Client: The target is a phospholipase/carboxylesterase/thioesterase domain-containing protein from unclassified Bacteriovorax: MIDKCKRVFVQAPALVDFQTVGNPDADKIAILLHGFGQNSEIIINDLKSGLNQDYLWIVPNGVFPMPKKRADGISYKFAWYFYNTQEQSYYIDFTYPCGVLSSFLDSIDDKKRPITVVGYSQGGYLAPFLGQALERTEKVIGINCNYRTDMLKDEFNFDLFSIHGDTDPIVDYENSKSSFTSLIPKISKDSKFISVKDGTHSLSDEFIKELTNIL

The starting nanobody, numbered sequentially along its chain: QVQLQESGGGLVQAGGSLRLSCAASGTTVSSNTMGWYRQAPGKERELVASISSSGRTYYADSVKGRFTISRDNAKNTVYLQMNSLKPEDTAVYYCAVIFEDAGSGDGEGAYWGQGTQVTVSS

The two are predicted to dock like this:
Amino acid sequence: MIDKCKRVFVQAPALVDFQTVGNPDADKIAILLHGFGQNSEIIINDLKSGLNQDYLWIVPNGVFPMPKKRADGISYKFAWYFYNTQEQSYYIDFTYPCGVLSSFLDSIDDKKRPITVVGYSQGGYLAPFLGQALERTEKVIGINCNYRTDMLKDEFNFDLFSIHGDTDPIVDYENSKSSFTSLIPKISKDSKFISVKDGTHSLSDEFIKELTNIL
Amino acid sequence: QVQLQESGGGLVQAGGSLRLSCAASGTTVSSNTMGWYRQAPGKERELVASISSSGRTYYADSVKGRFTISRDNAKNTVYLQMNSLKPEDTAVYYCAVIFEDAGSGDGEGAYWGQGTQVTVSS
């Protein structure tokens, strides 16, 4: 009786909440992508010592709000995309968040500065797709994520880094390392996979140190 | 459809042991990260143990040395052996499939079973 759900893209304004950290007149910008069910405040607090003054840090909330009613009000957390576990496929893939974030960056950076994309977990999965969608990307840094080599374009006009804890219980380190290794023929010689010994999925000080070394 | 059926929970005295089982269908336990989560009353759900598709294991600090995760690929089943149980281990235990393609660290990329109650008395 009821047909299968249909979908189309429409053109509409998108509201992007964001914070900035660092120097608004810096020669380069960094966009910081939080994990699933997080927000800009959480990832800023997690990386506070690593958000150096050589950049203007732009830290948007994910494009999909996930409000949760609590005893003291509504808590807002966010996602970039959604995976359907029953169908084992993306319900919302990388295309929509990349489109929103590309337009967002164009609207707020009239200086057209070089861009570094830094992403954690879900934000890390998204980071290279955003990097390929932007013309000004110099670096992409994914943390505790796995690059979807089967979905990424062949051309990488930026340096690519991965920082991964070797005991991450959520995103498998060996799979992530294998995926990165498969990209070596397509990426710059400055690109690097960085292991964090005894690192888990959480952002410890060692992850911040490794991030600082490659910014 | 992914289905996970937990069993093996129950009431046990402190210092005792239980073995939880999770029979899976609609997915292959060897092709995914499998995990055990627990949720005590008034607390958030926490990852207790996981075993990745590559065979790497993880244990929360509170259970290291007492709990062992394993899988039997022929039976498509995951186990949690729980030894030296303490009253603070009392919780509902959920088997989970963690889909790596989801990129989630908080369980939204996971599918949970209905759970099995473990109660540890003093």

Consultant: Every structure and effect on binding discussed here is predicted by computation, not measured.

Client: What does D101E+A102Q in CDR3 do?

Consultant: It is predicted to stabilize the complex. E101 keeps the salt bridge to target R148, while its longer side chain hydrogen-bonds to target Y81 and Y90 and lies against Y125. Q102 trades alanine's backbone bond to target Y81 for a bond to the Y83 backbone, and adds packing on F36. Greater reach plausibly suits this aromatic patch, though neither edit is isolated. This candidate becomes the parent.

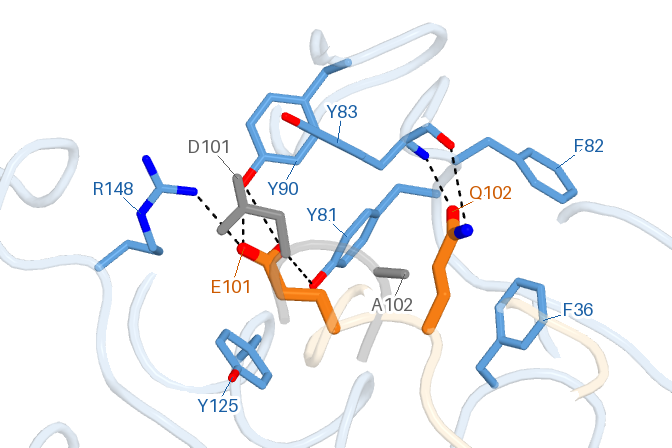
D101E+A102Q near target F36, Y81, Y83, Y90 and R148, with the old binder overlaid on the new pose, old side chains gray, new ones orange and target residues blue. These views use one predicted model apiece and draw its polar contacts as dashes; a bond that most other predictions lack is treated as absent in the text.

Client: What about G26S+F99G+E100D+G103L?

Consultant: That combination is predicted to destabilize the complex, so the parent stays. In CDR1, S26 loses glycine's backbone hydrogen bond to target Q88. In CDR3, G99 gives up packing on target Y83, and the shorter D100 bonds to target Y125 instead of the D172 backbone. L103 gains contact with target I170. No single edit can be blamed.

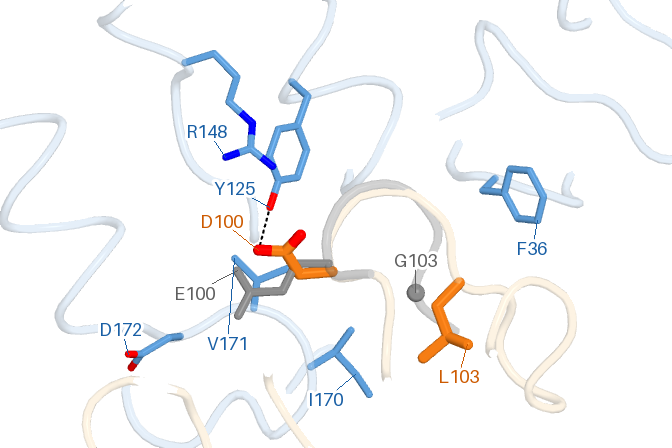
E100D+G103L beside target Y125, I170, V171 and D172.

Client: And G26A+S50A+S53T+G109T?

Consultant: Strong destabilization is predicted. A26 loses the bond to target Q88, and A50 in CDR2 lacks the hydroxyl that bonded to the target's P169 backbone. T53 preserves the bond to target N175, and T109 in CDR3 rests against target F36. The lost hydrogen bonds may outweigh that added packing.

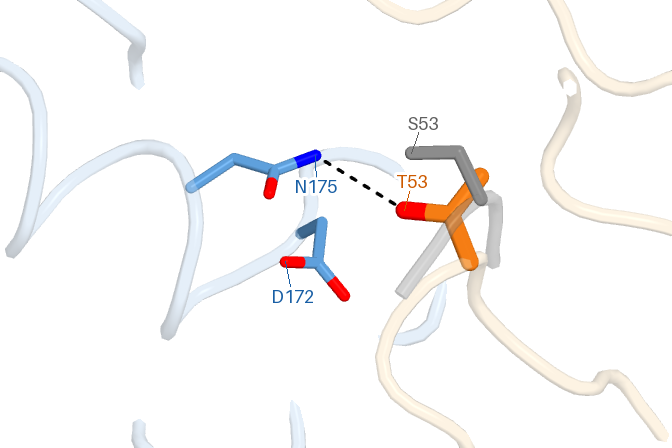
S53T with target D172 and N175.

Client: How does S54R+R56G+Q102F+E108Q fare?

Consultant: It is expected to destabilize the complex greatly. In CDR2, R54 exchanges serine's bonds to target D172 for one to N175, while G56 abandons target D166 and E174. In CDR3, F102 spreads across the target's aromatic patch but cannot bond to the Y83 backbone, and Q108 reduces the salt bridge with target K68 to a hydrogen bond. Broader packing apparently fails to repay the polar losses.

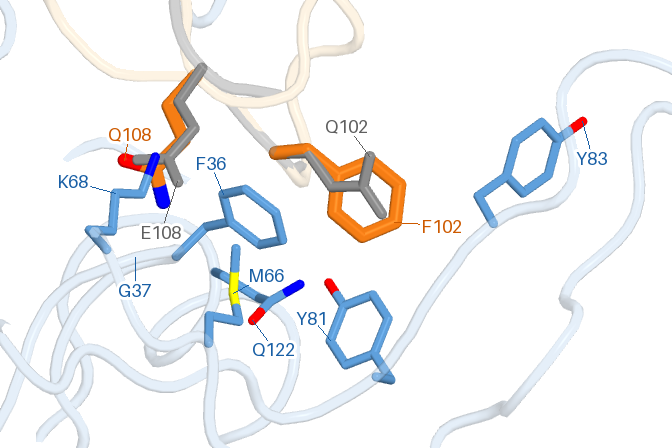
Q102F+E108Q among target F36, M66, K68, Y81 and Y83.

Client: What does R56T do alone?

Consultant: Predicted stability is essentially unchanged, and the parent keeps R56. Arginine bonds to the target's D166 backbone and pairs with E174, whereas threonine only grazes target D172. Those arginine contacts seem dispensable, perhaps because water competes for them.

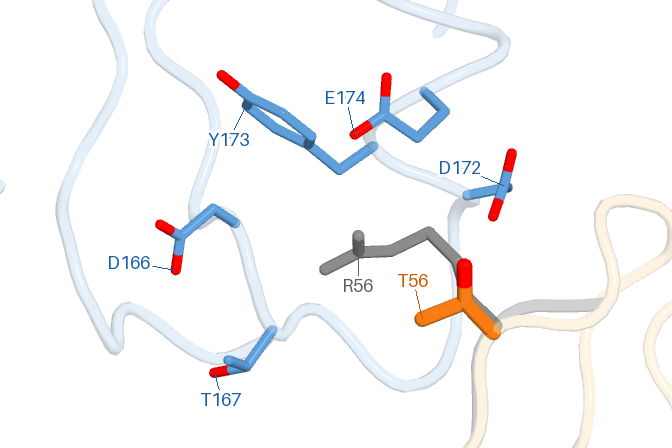
R56T near target D166, D172 and E174.

Client: And Q102V?

Consultant: This edit is predicted to destabilize the complex. Valine still meets target F36 but loses both the packing on Y83 and the bond to its backbone. Binder E100 also slips off target I170. Because the edit stands alone, it suggests that glutamine's length and amide matter here.

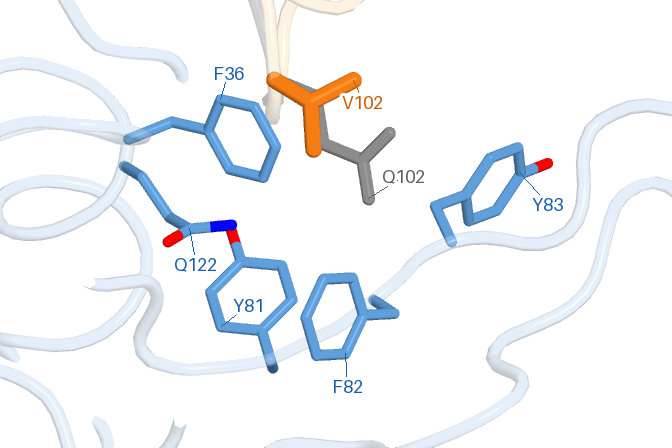
Q102V beside target F36, Y81 and Y83.

Client: What happens with E100P+G109A?

Consultant: The prediction is a less stable complex. P100 stays against target V171 but loses glutamate's contact with I170 and its bond to the D172 backbone. A109 has no lasting contact where glycine brushed target F36. Both edits also restrict the backbone, which could alter the shape of CDR3.

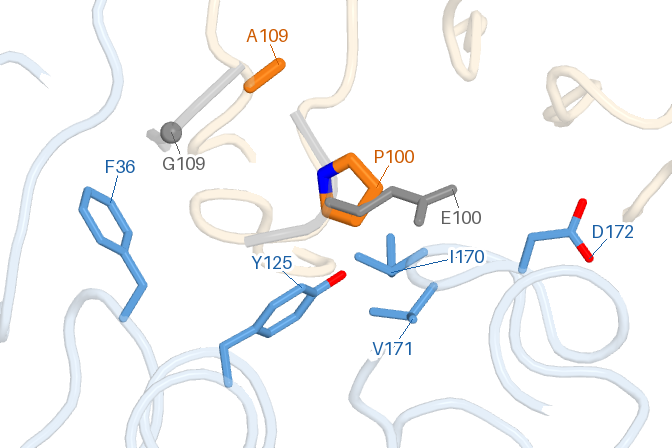
E100P+G109A with target F36, I170, V171 and D172.

Client: How about G26V+S53D+E100F+G109L?

Consultant: This candidate is predicted to destabilize the complex severely. Its placement on the target is too uncertain to read new contacts. In the parent, G26, S53 and E100 hydrogen-bond to target Q88, N175 and D172 respectively, so the edits may disturb all three loops at once.

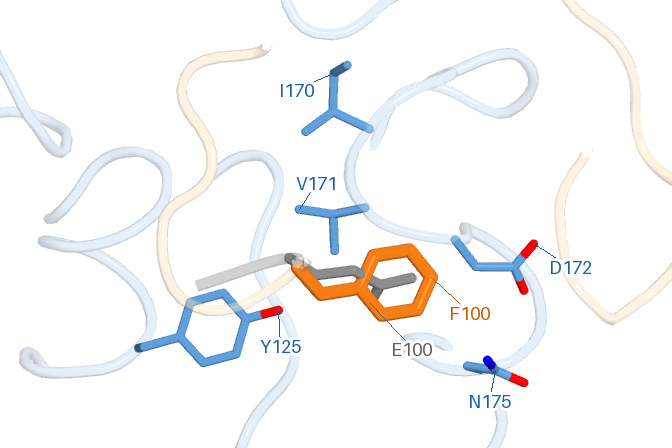
E100F near target Y125, I170, V171 and D172.

Client: What comes of T33N+S52A+S54N+G109I?

Consultant: The modelled complex is destabilized. N33 in CDR1 turns a faint contact into bonds with the target backbone at P169 and I170, and N54 keeps a bond to target D172 while adding N175. However, A52 loses serine's bond to target D172, binder S53 lets go of N175, and I109 finds no steady partner. Losing the hydroxyl at 52 or the glycine at 109 may be responsible.

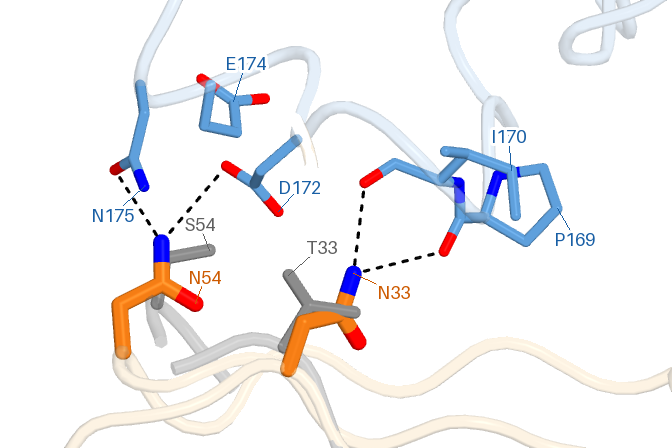
T33N+S54N alongside target P169, I170, D172 and N175.

Client: And T33V+Y58K+Q102E+G109R?

Consultant: A large destabilization is predicted, with no reliable pose to explain it. K58 in CDR2 removes the ring that lay on target P169, and E102 lacks the amide that donated a hydrogen bond to the target's Y83 backbone. Either could matter, as could replacing the lightly engaged T33 and G109.

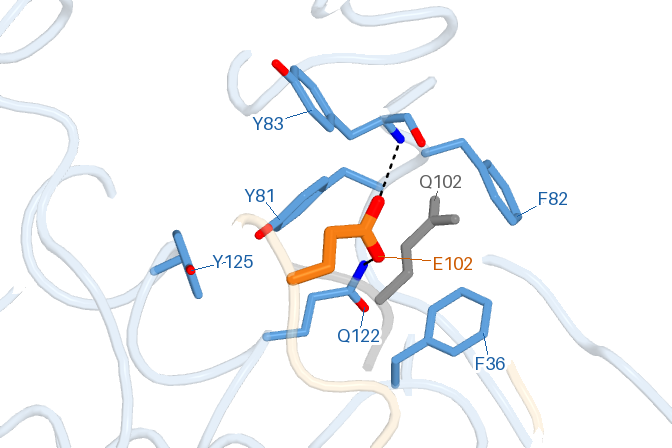
Q102E near target F36, Y83 and Q122.

Client: What does S54T do?

Consultant: It leaves predicted stability about level, and the parent stands. Threonine keeps a side-chain bond to target D172 and packs against it, while serine's backbone bond drops out. The exchange appears even.

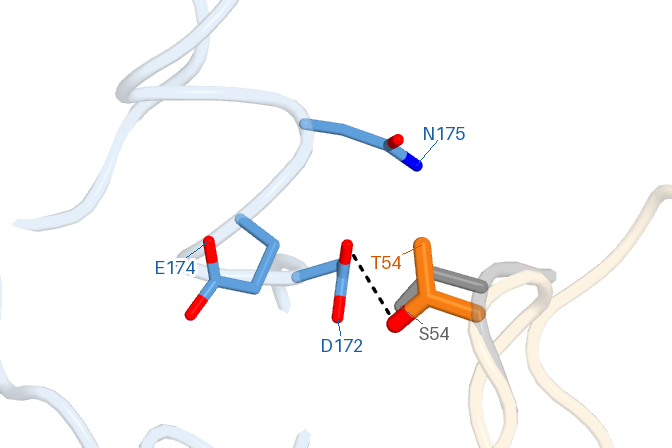
S54T with target D172, E174 and N175.

Client: How does S52T+S54G+F99G+G103L compare?

Consultant: It is predicted to stabilize the complex and becomes the parent. T52 retains serine's bond and packing with target D172, which G54 still holds through its backbone. G99 gives up target Y83, while L103 settles against I170, which glycine only skimmed. Elsewhere, binder T33 bonds to the target's I170 backbone and binder S104 meets target F36, although binder E108 loses its salt bridge. F99G+G103L also appeared in a destabilizing candidate, so the accompanying edits evidently matter.

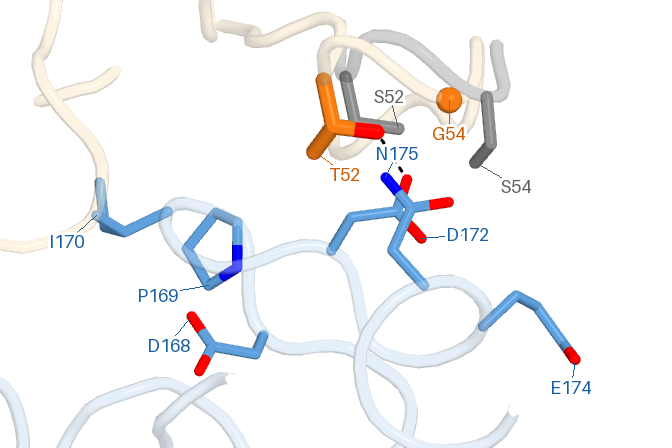
S52T+S54G beside target P169, I170, D172 and N175.

Client: What about S104R+Y111N?

Consultant: These CDR3 edits are computed to destabilize the complex sharply. S104 rested on target F36 and Y111 on target T85, and neither replacement holds a contact. Binder E108 also leaves target M66. Arginine may be too bulky, or asparagine too small to replace the ring.

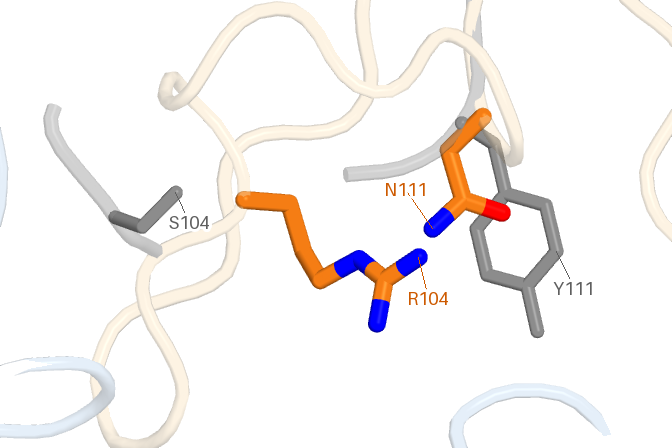
S104R+Y111N, with the old binder overlaid on the new pose and no target residue near enough to draw.

Client: And T52R+E101V?

Consultant: The complex is predicted to be far less stable, and no trustworthy pose emerges. Valine cannot supply glutamate's hydrogen bonds to target Y81 and Y90. Arginine complements the charge of target D172 but may not fit where threonine sat. Both explanations are inferences from the parent.

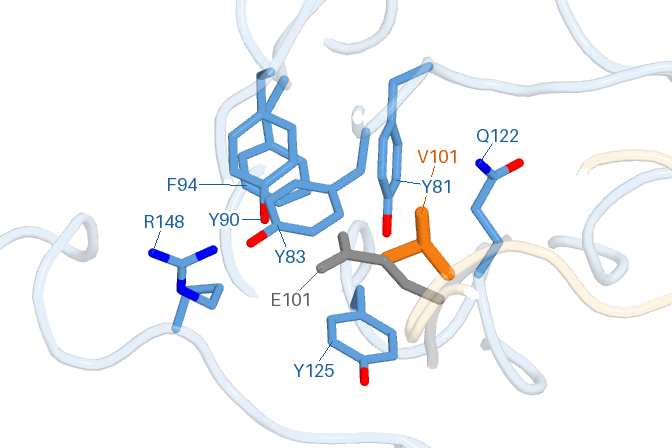
E101V among target Y81, Y90, Y125 and R148.

Client: What does G99P do?

Consultant: Stabilization is predicted, making this candidate the parent. Glycine only brushed target T85, and proline only brushes T85 and Y83, so direct contact explains little. Proline may instead steady CDR3: further along the loop, S104 gains contact with target G37, and E108 recovers its salt bridge to target K68.

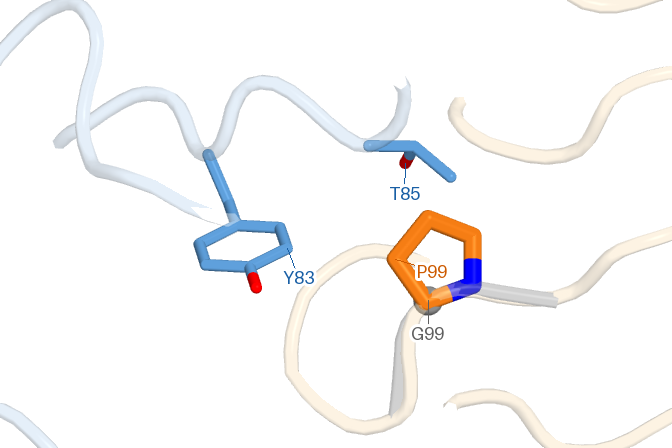
G99P next to target Y83 and T85.

Client: How does T52S+Q102A fare?

Consultant: It is predicted to destabilize the complex substantially. S52 engages target D172 much as threonine does, but A102 keeps only target F36 and loses Y83. Binder S31 and T33 also lose their bonds to target Q88 and I170, though binder E101 regains its salt bridge to R148. Given Q102V, position 102 is the likelier cause, but this pair cannot settle it.

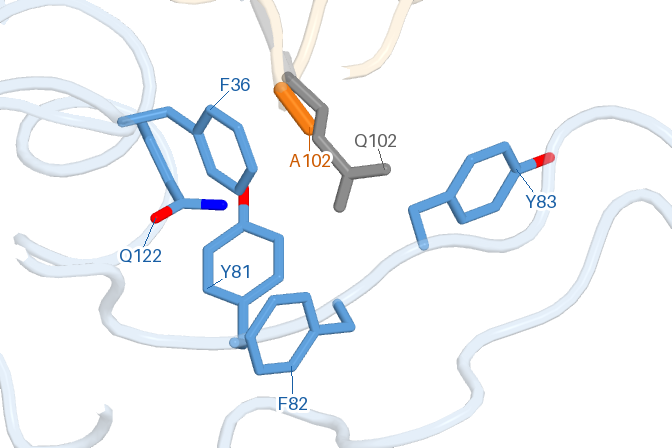
Q102A near target F36, Y81 and Y83.

Client: Which design is best overall?

Consultant: The G99P candidate, whose predicted complex is far more stable than the starting one. It carries S52T+S54G+F99P+D101E+A102Q+G103L relative to the start: QVQLQESGGGLVQAGGSLRLSCAASGTTVSSNTMGWYRQAPGKERELVASITSGGRTYYADSVKGRFTISRDNAKNTVYLQMNSLKPEDTAVYYCAVIPEEQLSGDGEGAYWGQGTQVTVSS

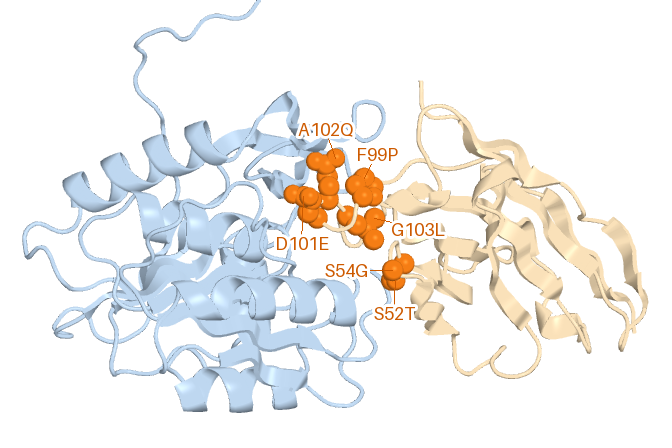
The whole final complex, with the target pale blue, the binder pale orange and side chains that differ from the start as orange spheres.

Client: What does this target want from a binder?

Consultant: The predictions favor long polar side chains that both pack and hydrogen-bond in its aromatic patch: binder E101 against target Y81, Y90 and Y125, and binder Q102 against target F36 and Y83. They also favor proline at binder 99, probably for loop shape. Nearby, a small S104 fits against target F36, Y111 covers target T85, and the acidic D106 and E108 meet target lysines.

Along the target's P169 to N175 stretch, the favored design places small hydroxyl side chains at binder 50, 52 and 53 and glutamate at 100. Binder L47, Y58, I98 and L103 provide nonpolar cover for target P169 and I170. Binder 54 and 56 each tolerate threonine.

The clearest thing to avoid is losing the glutamine at 102. Candidates replacing binder G26, E100 or G109 are also consistently disfavored, as are those with arginine at 52, 54 or 104, although that evidence comes entirely from combined edits.